# Tuning a nanobody against an FeS cluster biogenesis protein

Our target is an FeS cluster biogenesis domain-containing protein from Paucilactobacillus suebicus: MVKMKLTVSKEAAKYIENHLNHPNQKLLLSYDDGVGPFSKVGVCSLDTAFQIIAVSKELPTPDYDAKLESNIGEFEYKAYSKAYLGENLRLDLNEKYKTLSLSSEEETLDSSIVLLDLTGNTEEFV

Our starting binder is a 124-residue nanobody: QVQLVESGGGLVQAGGSLRLSCAASERTSDLYAMGWFRQAPGKEREFVAAIRLVIDDTDYADSVKGRFTISRDNNKNTISLQMNSLKPEDTAVYYCAANKNLFGSPKGEDYDHWGQGTQVTVSS

In silico complex, binder last:
Amino acid sequence: MVKMKLTVSKEAAKYIENHLNHPNQKLLLSYDDGVGPFSKVGVCSLDTAFQIIAVSKELPTPDYDAKLESNIGEFEYKAYSKAYLGENLRLDLNEKYKTLSLSSEEETLDSSIVLLDLTGNTEEFV
Amino acid sequence: QVQLVESGGGLVQAGGSLRLSCAASERTSDLYAMGWFRQAPGKEREFVAAIRLVIDDTDYADSVKGRFTISRDNNKNTISLQMNSLKPEDTAVYYCAANKNLFGSPKGEDYDHWGQGTQVTVSS
């Protein structure tokens, strides 16, 4: 059975490592449904987007109820967002614009994902 | 759960060479970093060499630079440590370590997974 997997390019991995240096972090692949403080498209938008969020390993993330394996570690994600993903995901870095790009085998899913480091946040993240 | 098994240890004369291998229960393409550490009797375990597999970057302790080479084997689940110009002070139990994520330092002992060790003895 083929599991859903994310492959992070060398350049994207370097970019992420350079922005994260805390040993007790975990990663979220967060589907932006237009609600919340980090929406790229604002509240009530029909557009969809993803964010990569680093939080403290101890932070409760109950809405991130699914796991995605990758070559840089596990990502938590919201299970309902699986419908907008694929089995073979890639994360690449656009060197010119310094933006992360998420794609499946068939299409680019989001060409401008922002990496957010919220490891200092002690509130439950939704 | 990453399982690690070291092999290739043994007795060798000073100036000789030895190749250690570490087999992981997962493909190295699914791991972020792997490393080698060593512990001599009565001493603390010390860093030897590391490879960050995703970014193809290697690091070495100063005491082994130019003599030891960490590499990814053609076998998809194995890394090796080629040890040349061995000295009696290289005598130790050598441990393989691995992480699946990018957090922590590749030179530090905060790896999540460790092997059981293999003995290397360098005689005069």

The site includes a target helix carrying Lys10, Ala13, Lys14, Ile16 and Glu17, the following loop from Leu20 to Asn24, and a stretch from Asn71 to Glu74. We number each chain sequentially, without an antibody scheme. All structures and binding effects here are model predictions, and experiments might show otherwise.

Each candidate is built on the best design so far, the template, and compared with it.

## Y32A/F103S/G104L

We begin with Y32A/F103S/G104L, which ranks far worse. In the template, CDR1's Tyr32 hydrogen-bonds to target Glu17 and rests against Ile72, while CDR3's Phe103 covers target Leu20 and Gln25 through Leu27. Shrinking both rings and enlarging Gly104 leaves no reliable binding pose, and we cannot single out a cause.

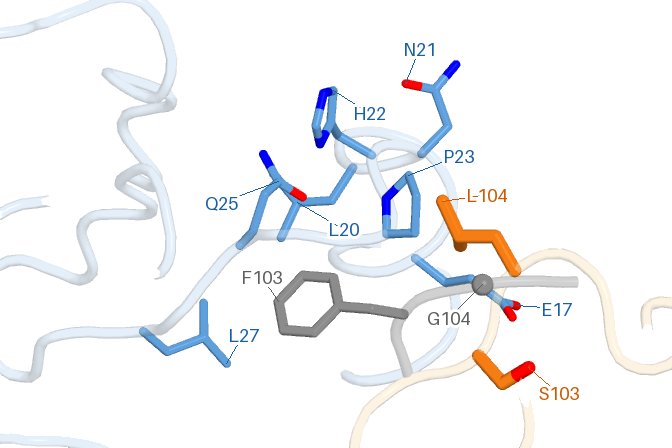
G104L and F103S on the template's pose, with old side chains gray, new ones orange, and target residues, including Leu20, Pro23 and Gln25, blue. These views use one predicted model apiece and draw its polar contacts as dashes; some don't hold up in repeat predictions, and the text doesn't count them.

## D30L

D30L, in CDR1, ranks about the same. The binder's Asp30 gives up a salt bridge to target Lys5, and leucine finds no lasting partner. That bridge seems dispensable, but the template stays.

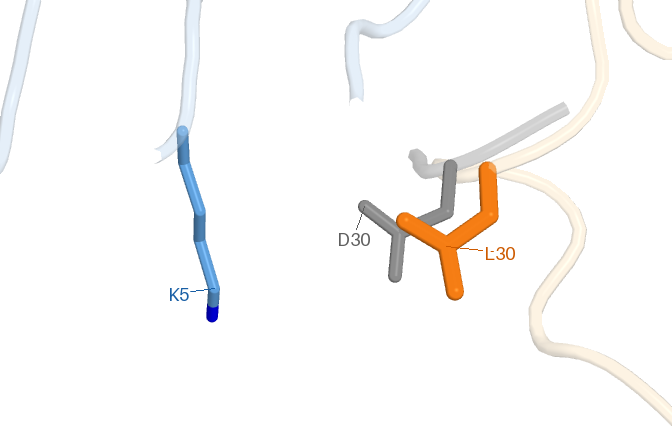
D30L beside target Lys5.

## N101G

In CDR3, N101G leaves predicted binding essentially unchanged. Asparagine and glycine both only graze target Ile72 and Gly73. The binder loses Lys100's backbone hydrogen bond to target Gly73, along with the Lys5 bridge, at no apparent cost. We keep Asn101.

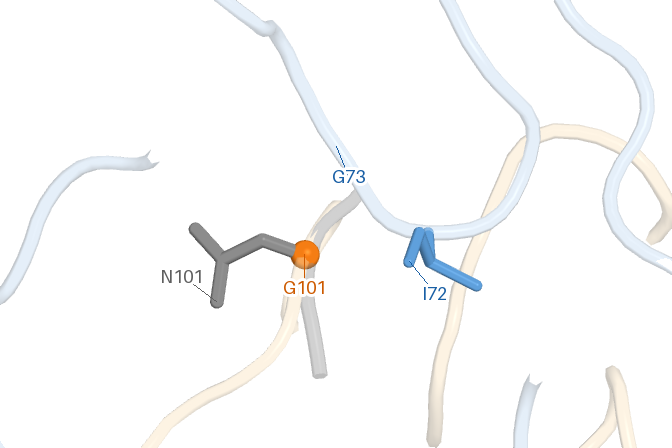
N101G near target Ile72 and Gly73.

## Y32S/V54Q/F103I

Y32S/V54Q/F103I is predicted to bind far worse. The same two aromatic rings go, and CDR2's Val54, which lies against target Asn71, becomes longer and polar. No dependable pose emerges. Both triple changes so far remove the binder's Tyr32, which makes its loss a suspect, though neither isolates it.

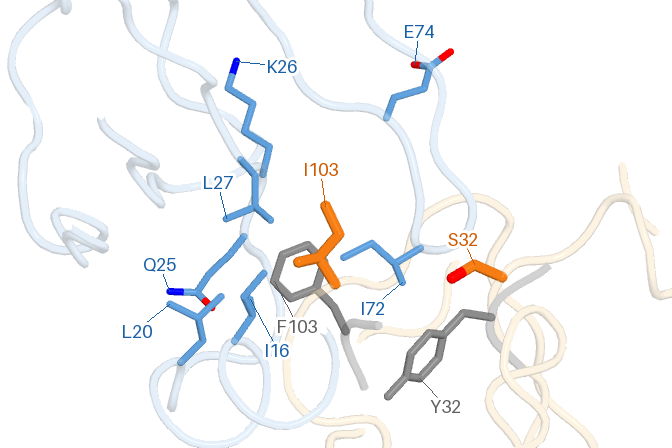
F103I and Y32S with target residues including Leu20, Leu27 and Ile72.

## G104S

G104S, in CDR3, is predicted to strengthen binding. Glycine hardly reaches target Pro23, whereas serine sits against Leu20 and hydrogen-bonds to the backbone of His22. A small hydroxyl group plausibly suits a loop with backbone available for bonding.

Nearby, the binder's Leu102 picks up target Ala13 and Leu20, and its Asp110 meets Pro23, while contacts with target Lys5 and Asn71 drop away. This candidate becomes the template.

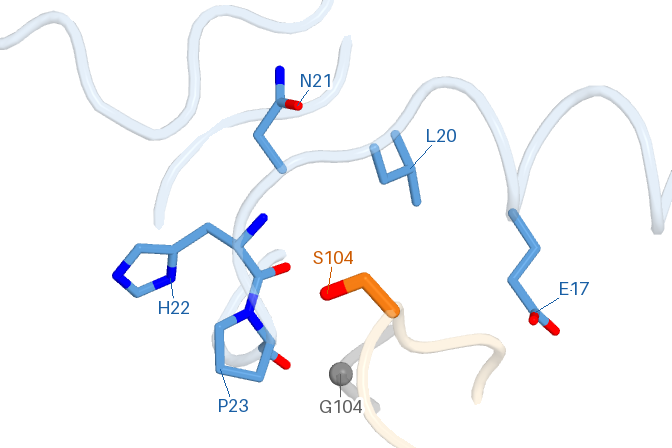
G104S by target Leu20 through Pro23, with the old binder laid onto the new pose.

## I55L/P106T/D110Y

Next comes I55L/P106T/D110Y, which ranks far worse. In the template, CDR2's Ile55 lies on target Lys10, Ala13 and Lys14. In CDR3, Pro106 skims target Glu17 and Asp110 meets Pro23. The candidate cannot be placed with confidence, and altered branching, a lost proline or a bulky ring could each contribute.

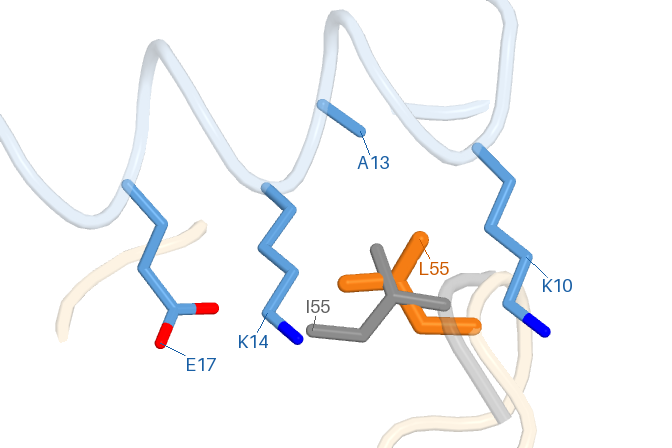
I55L on the template's pose, near target Lys10, Ala13 and Lys14.

## R52K

R52K, in CDR2, is computed to be unfavorable. Like arginine, lysine lies against target Glu17 and forms a salt bridge with it. Elsewhere, contacts with target Lys5 and Asn71 return, but the binder's Tyr32, Leu102 and Ser104 lose packing against Glu17, Ala13 and Leu20, respectively. Arginine's broad, flat charged group may hold the interface in a way that charge alone cannot.

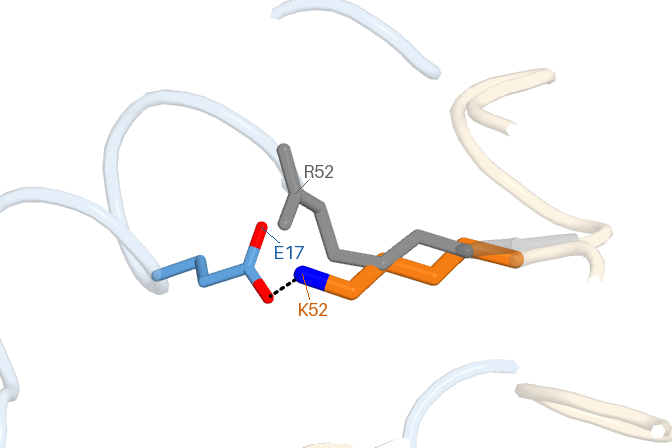
R52K facing target Glu17.

## L102I

With L102I, the nanobody is predicted to bind worse. CDR3's Leu102 nestles among target Ala13, Ile16, Glu17, Leu20 and Ile72, and makes a backbone hydrogen bond with Ile72. Isoleucine keeps that bond but loses Ala13 and Leu20. The binder's Phe103 gains packing, while its Asn101 loses a hydrogen bond to target Glu74. Branching nearer the backbone appears to fit less well in this version of the loop.

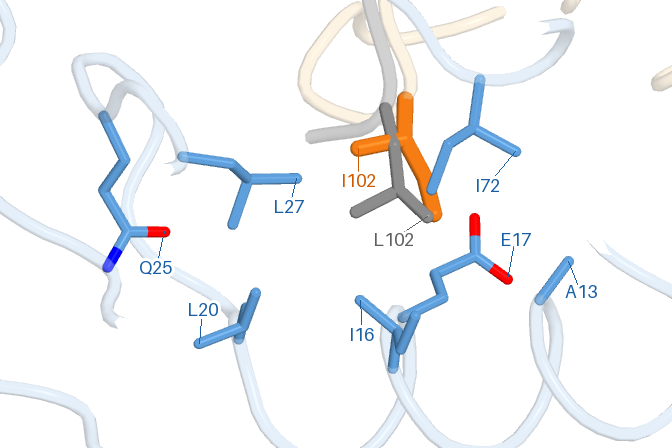
L102I among target Ala13, Ile16, Leu20 and Ile72.

## L102F

At the same position, L102F ranks far worse. Leucine's snug contacts give way to an uncertain pose. Phenylalanine is hydrophobic too, so the likely trouble is a ring too large or rigid for this pocket.

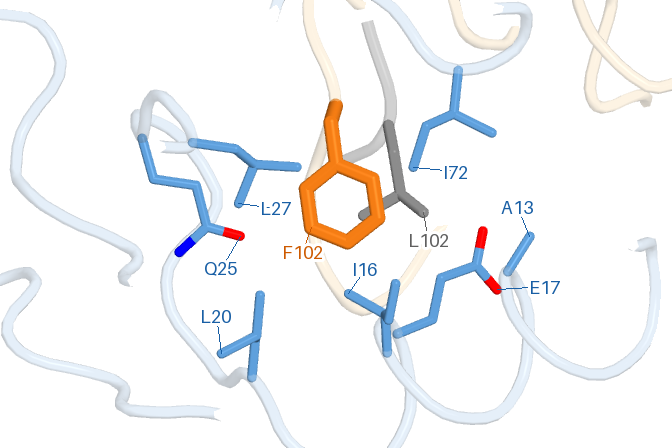
L102F with target Ile16, Leu20, Leu27 and Ile72.

## L102H

L102H is predicted to weaken binding greatly, and again no trustworthy pose appears. Histidine brings a polar ring to the largely nonpolar space that leucine fills, so both shape and unsatisfied hydrogen bonding may count against it.

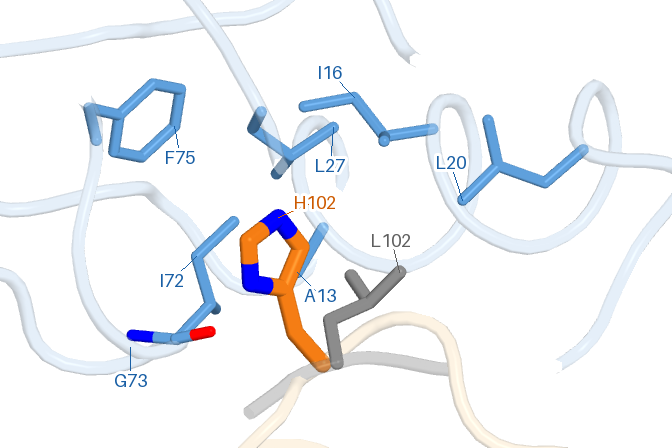
L102H on the template's pose, amid target Ile16, Leu20, Ile72 and Phe75.

## N101S

One residue back, N101S ranks worse. In this template, the binder's Asn101 rests on target Gly73 and hydrogen-bonds to the backbone of Glu74. Serine only brushes that stretch, probably because it is too short. Why was glycine tolerated earlier? In that template, asparagine had no such bond to lose.

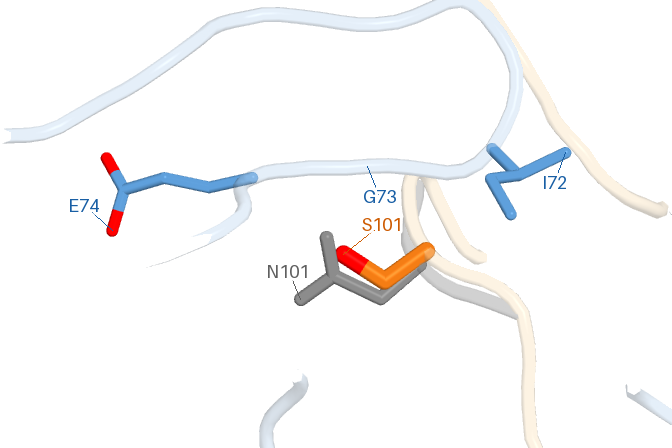
N101S alongside target Ile72, Gly73 and Glu74.

## F103H

F103H, also in CDR3, is computed to be unfavorable. By now the binder's Phe103 makes only glancing contact with target Glu17 and Pro23, and histidine just skims Glu17, so direct contacts explain little. The effect may be indirect, since the binder's Tyr32 loses packing against Glu17 and its Leu102 against Ala13.

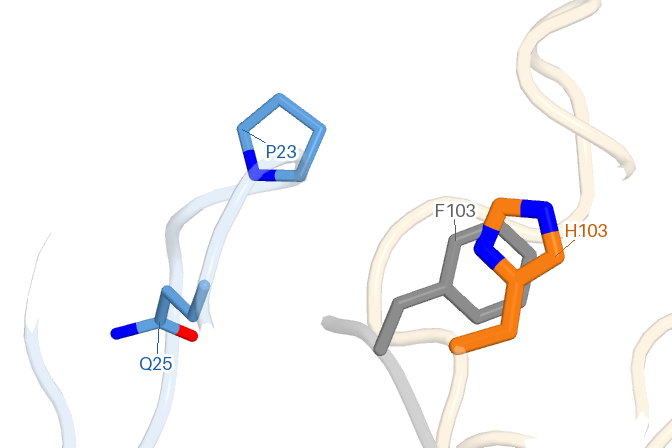
F103H near target Pro23 and Gln25.

## N101Q/L102I/F103S

Three neighbors change together in N101Q/L102I/F103S, and the candidate is predicted to bind better. The binder's Gln101 preserves the contact with target Gly73 and the bond to Glu74's backbone. Its Ile102 retains all of leucine's partners, including Ala13 and Leu20. Ser103 stays marginal, and Ser104 gains a contact with target Asn21.

Notice that L102I alone ranked worse. Its new neighbors may let isoleucine settle differently, though we cannot credit any one change. All three enter the template.

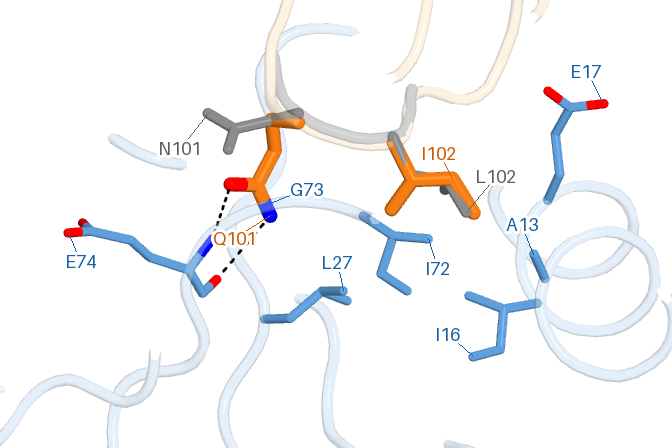
L102I and N101Q with target Ala13, Ile16 and Ile72 through Glu74.

## I55L

On its own, I55L ranks far worse. The binder's Ile55 lies against target Lys10, Ala13 and Lys14, and with leucine there is no convincing pose. The two side chains are the same size, which points to shape. This change might also have sufficed to sink I55L/P106T/D110Y.

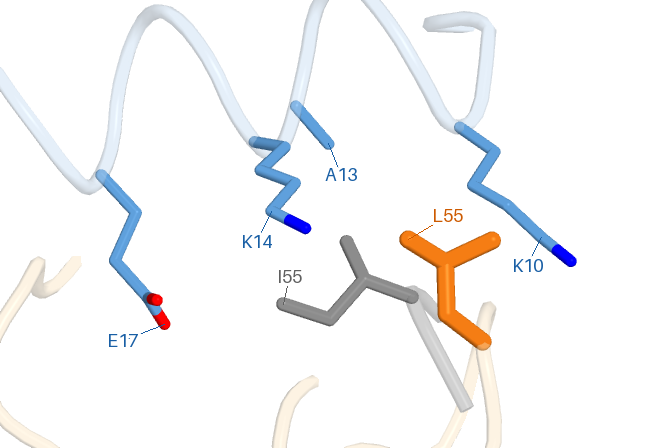
I55L laid onto the template's pose beside target Lys10, Ala13, Lys14 and Glu17.

## R52Y

R52Y is computed to be strongly unfavorable. The salt bridge from the binder's Arg52 to target Glu17 disappears, tyrosine finds no stable contact, and the binder's Ile55 slips from target Lys10. Together with the lysine result, this suggests that positive charge matters here and that arginine presents it better.

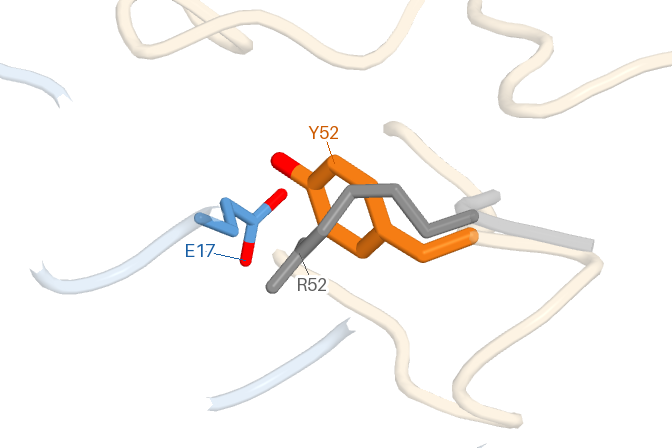
R52Y opposite target Glu17.

## I55Y

I55Y is predicted to strengthen binding. Tyrosine keeps isoleucine's contacts with target Lys10 and Ala13, trades Lys14 for Ser9, and hydrogen-bonds to the backbone of Val8 and Ser9. Its ring and hydroxyl seem to combine packing with a polar reach that neither isoleucine nor leucine offers.

The binder's Arg52 now lies against target Lys14, despite their like charges, and its Val54 regains Asn71. CDR3 loses some contact with target Leu20, Asn21 and Gly73. We carry Tyr55 into the template.

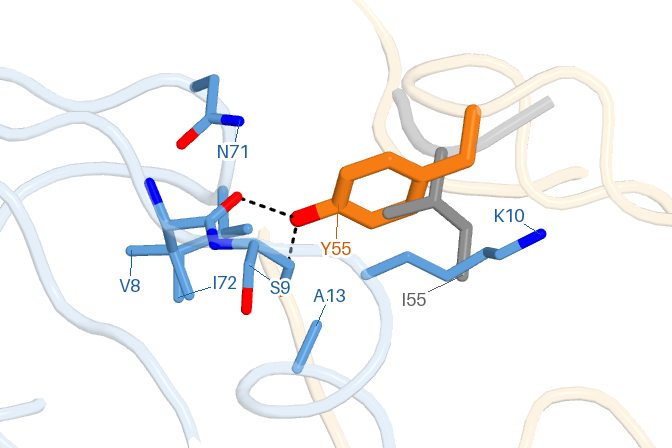
I55Y by target Val8, Ser9, Lys10 and Ala13, with the old binder laid onto the new pose.

## D110N

D110N, in CDR3, ranks about level with the template. Aspartate and asparagine both rest against target Pro23, so the charge seems unimportant there. The binder's Gln101 loses its packing against target Gly73, and we keep Asp110.

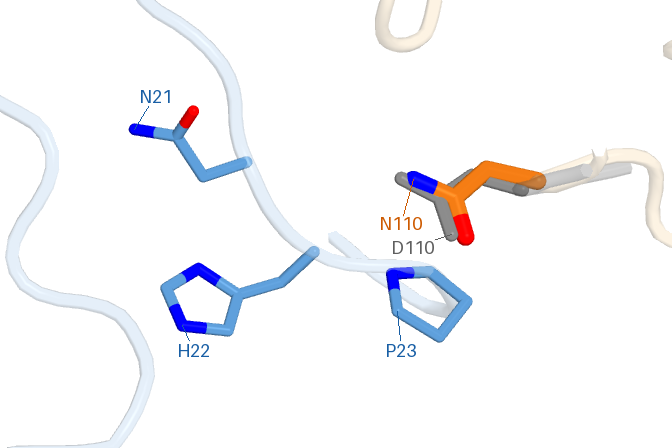
D110N near target Asn21, His22 and Pro23.

## I55Y/N101Q/L102I/F103S/G104S

The best design overall carries I55Y/N101Q/L102I/F103S/G104S. It is predicted to bind far better than the start, with a confidently modelled interface.

Here is its sequence: QVQLVESGGGLVQAGGSLRLSCAASERTSDLYAMGWFRQAPGKEREFVAAIRLVYDDTDYADSVKGRFTISRDNNKNTISLQMNSLKPEDTAVYYCAANKQISSSPKGEDYDHWGQGTQVTVSS

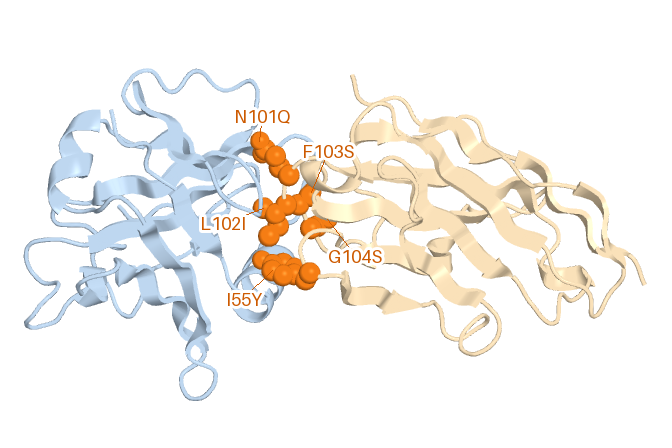
The final complex, with the target pale blue, the binder pale orange, and side chains that differ from the start as orange spheres.

So what does this target want? Along its helix, the predictions favor arginine at binder position 52 to pair with Glu17, and tyrosine at 55 to reach the backbone just before the helix. The binder's Tyr32 also engages Glu17, and its Asp57 forms salt bridges with target Lys10 and Lys14, though neither is tested alone.

In CDR3, they favor an aliphatic side chain at 102, between the target helix and Ile72: leucine, or isoleucine when flanked by Gln101 and Ser103. They also favor an amide at 101 beside target Gly73, and a small polar serine at 104 against target Leu20.

The predictions argue against phenylalanine or histidine at 102, leucine at 55, lysine or tyrosine at 52, serine at 101 and histidine at 103. Even swapping leucine and isoleucine can shift predicted binding sharply here, so judge each side chain by its shape and its neighbors.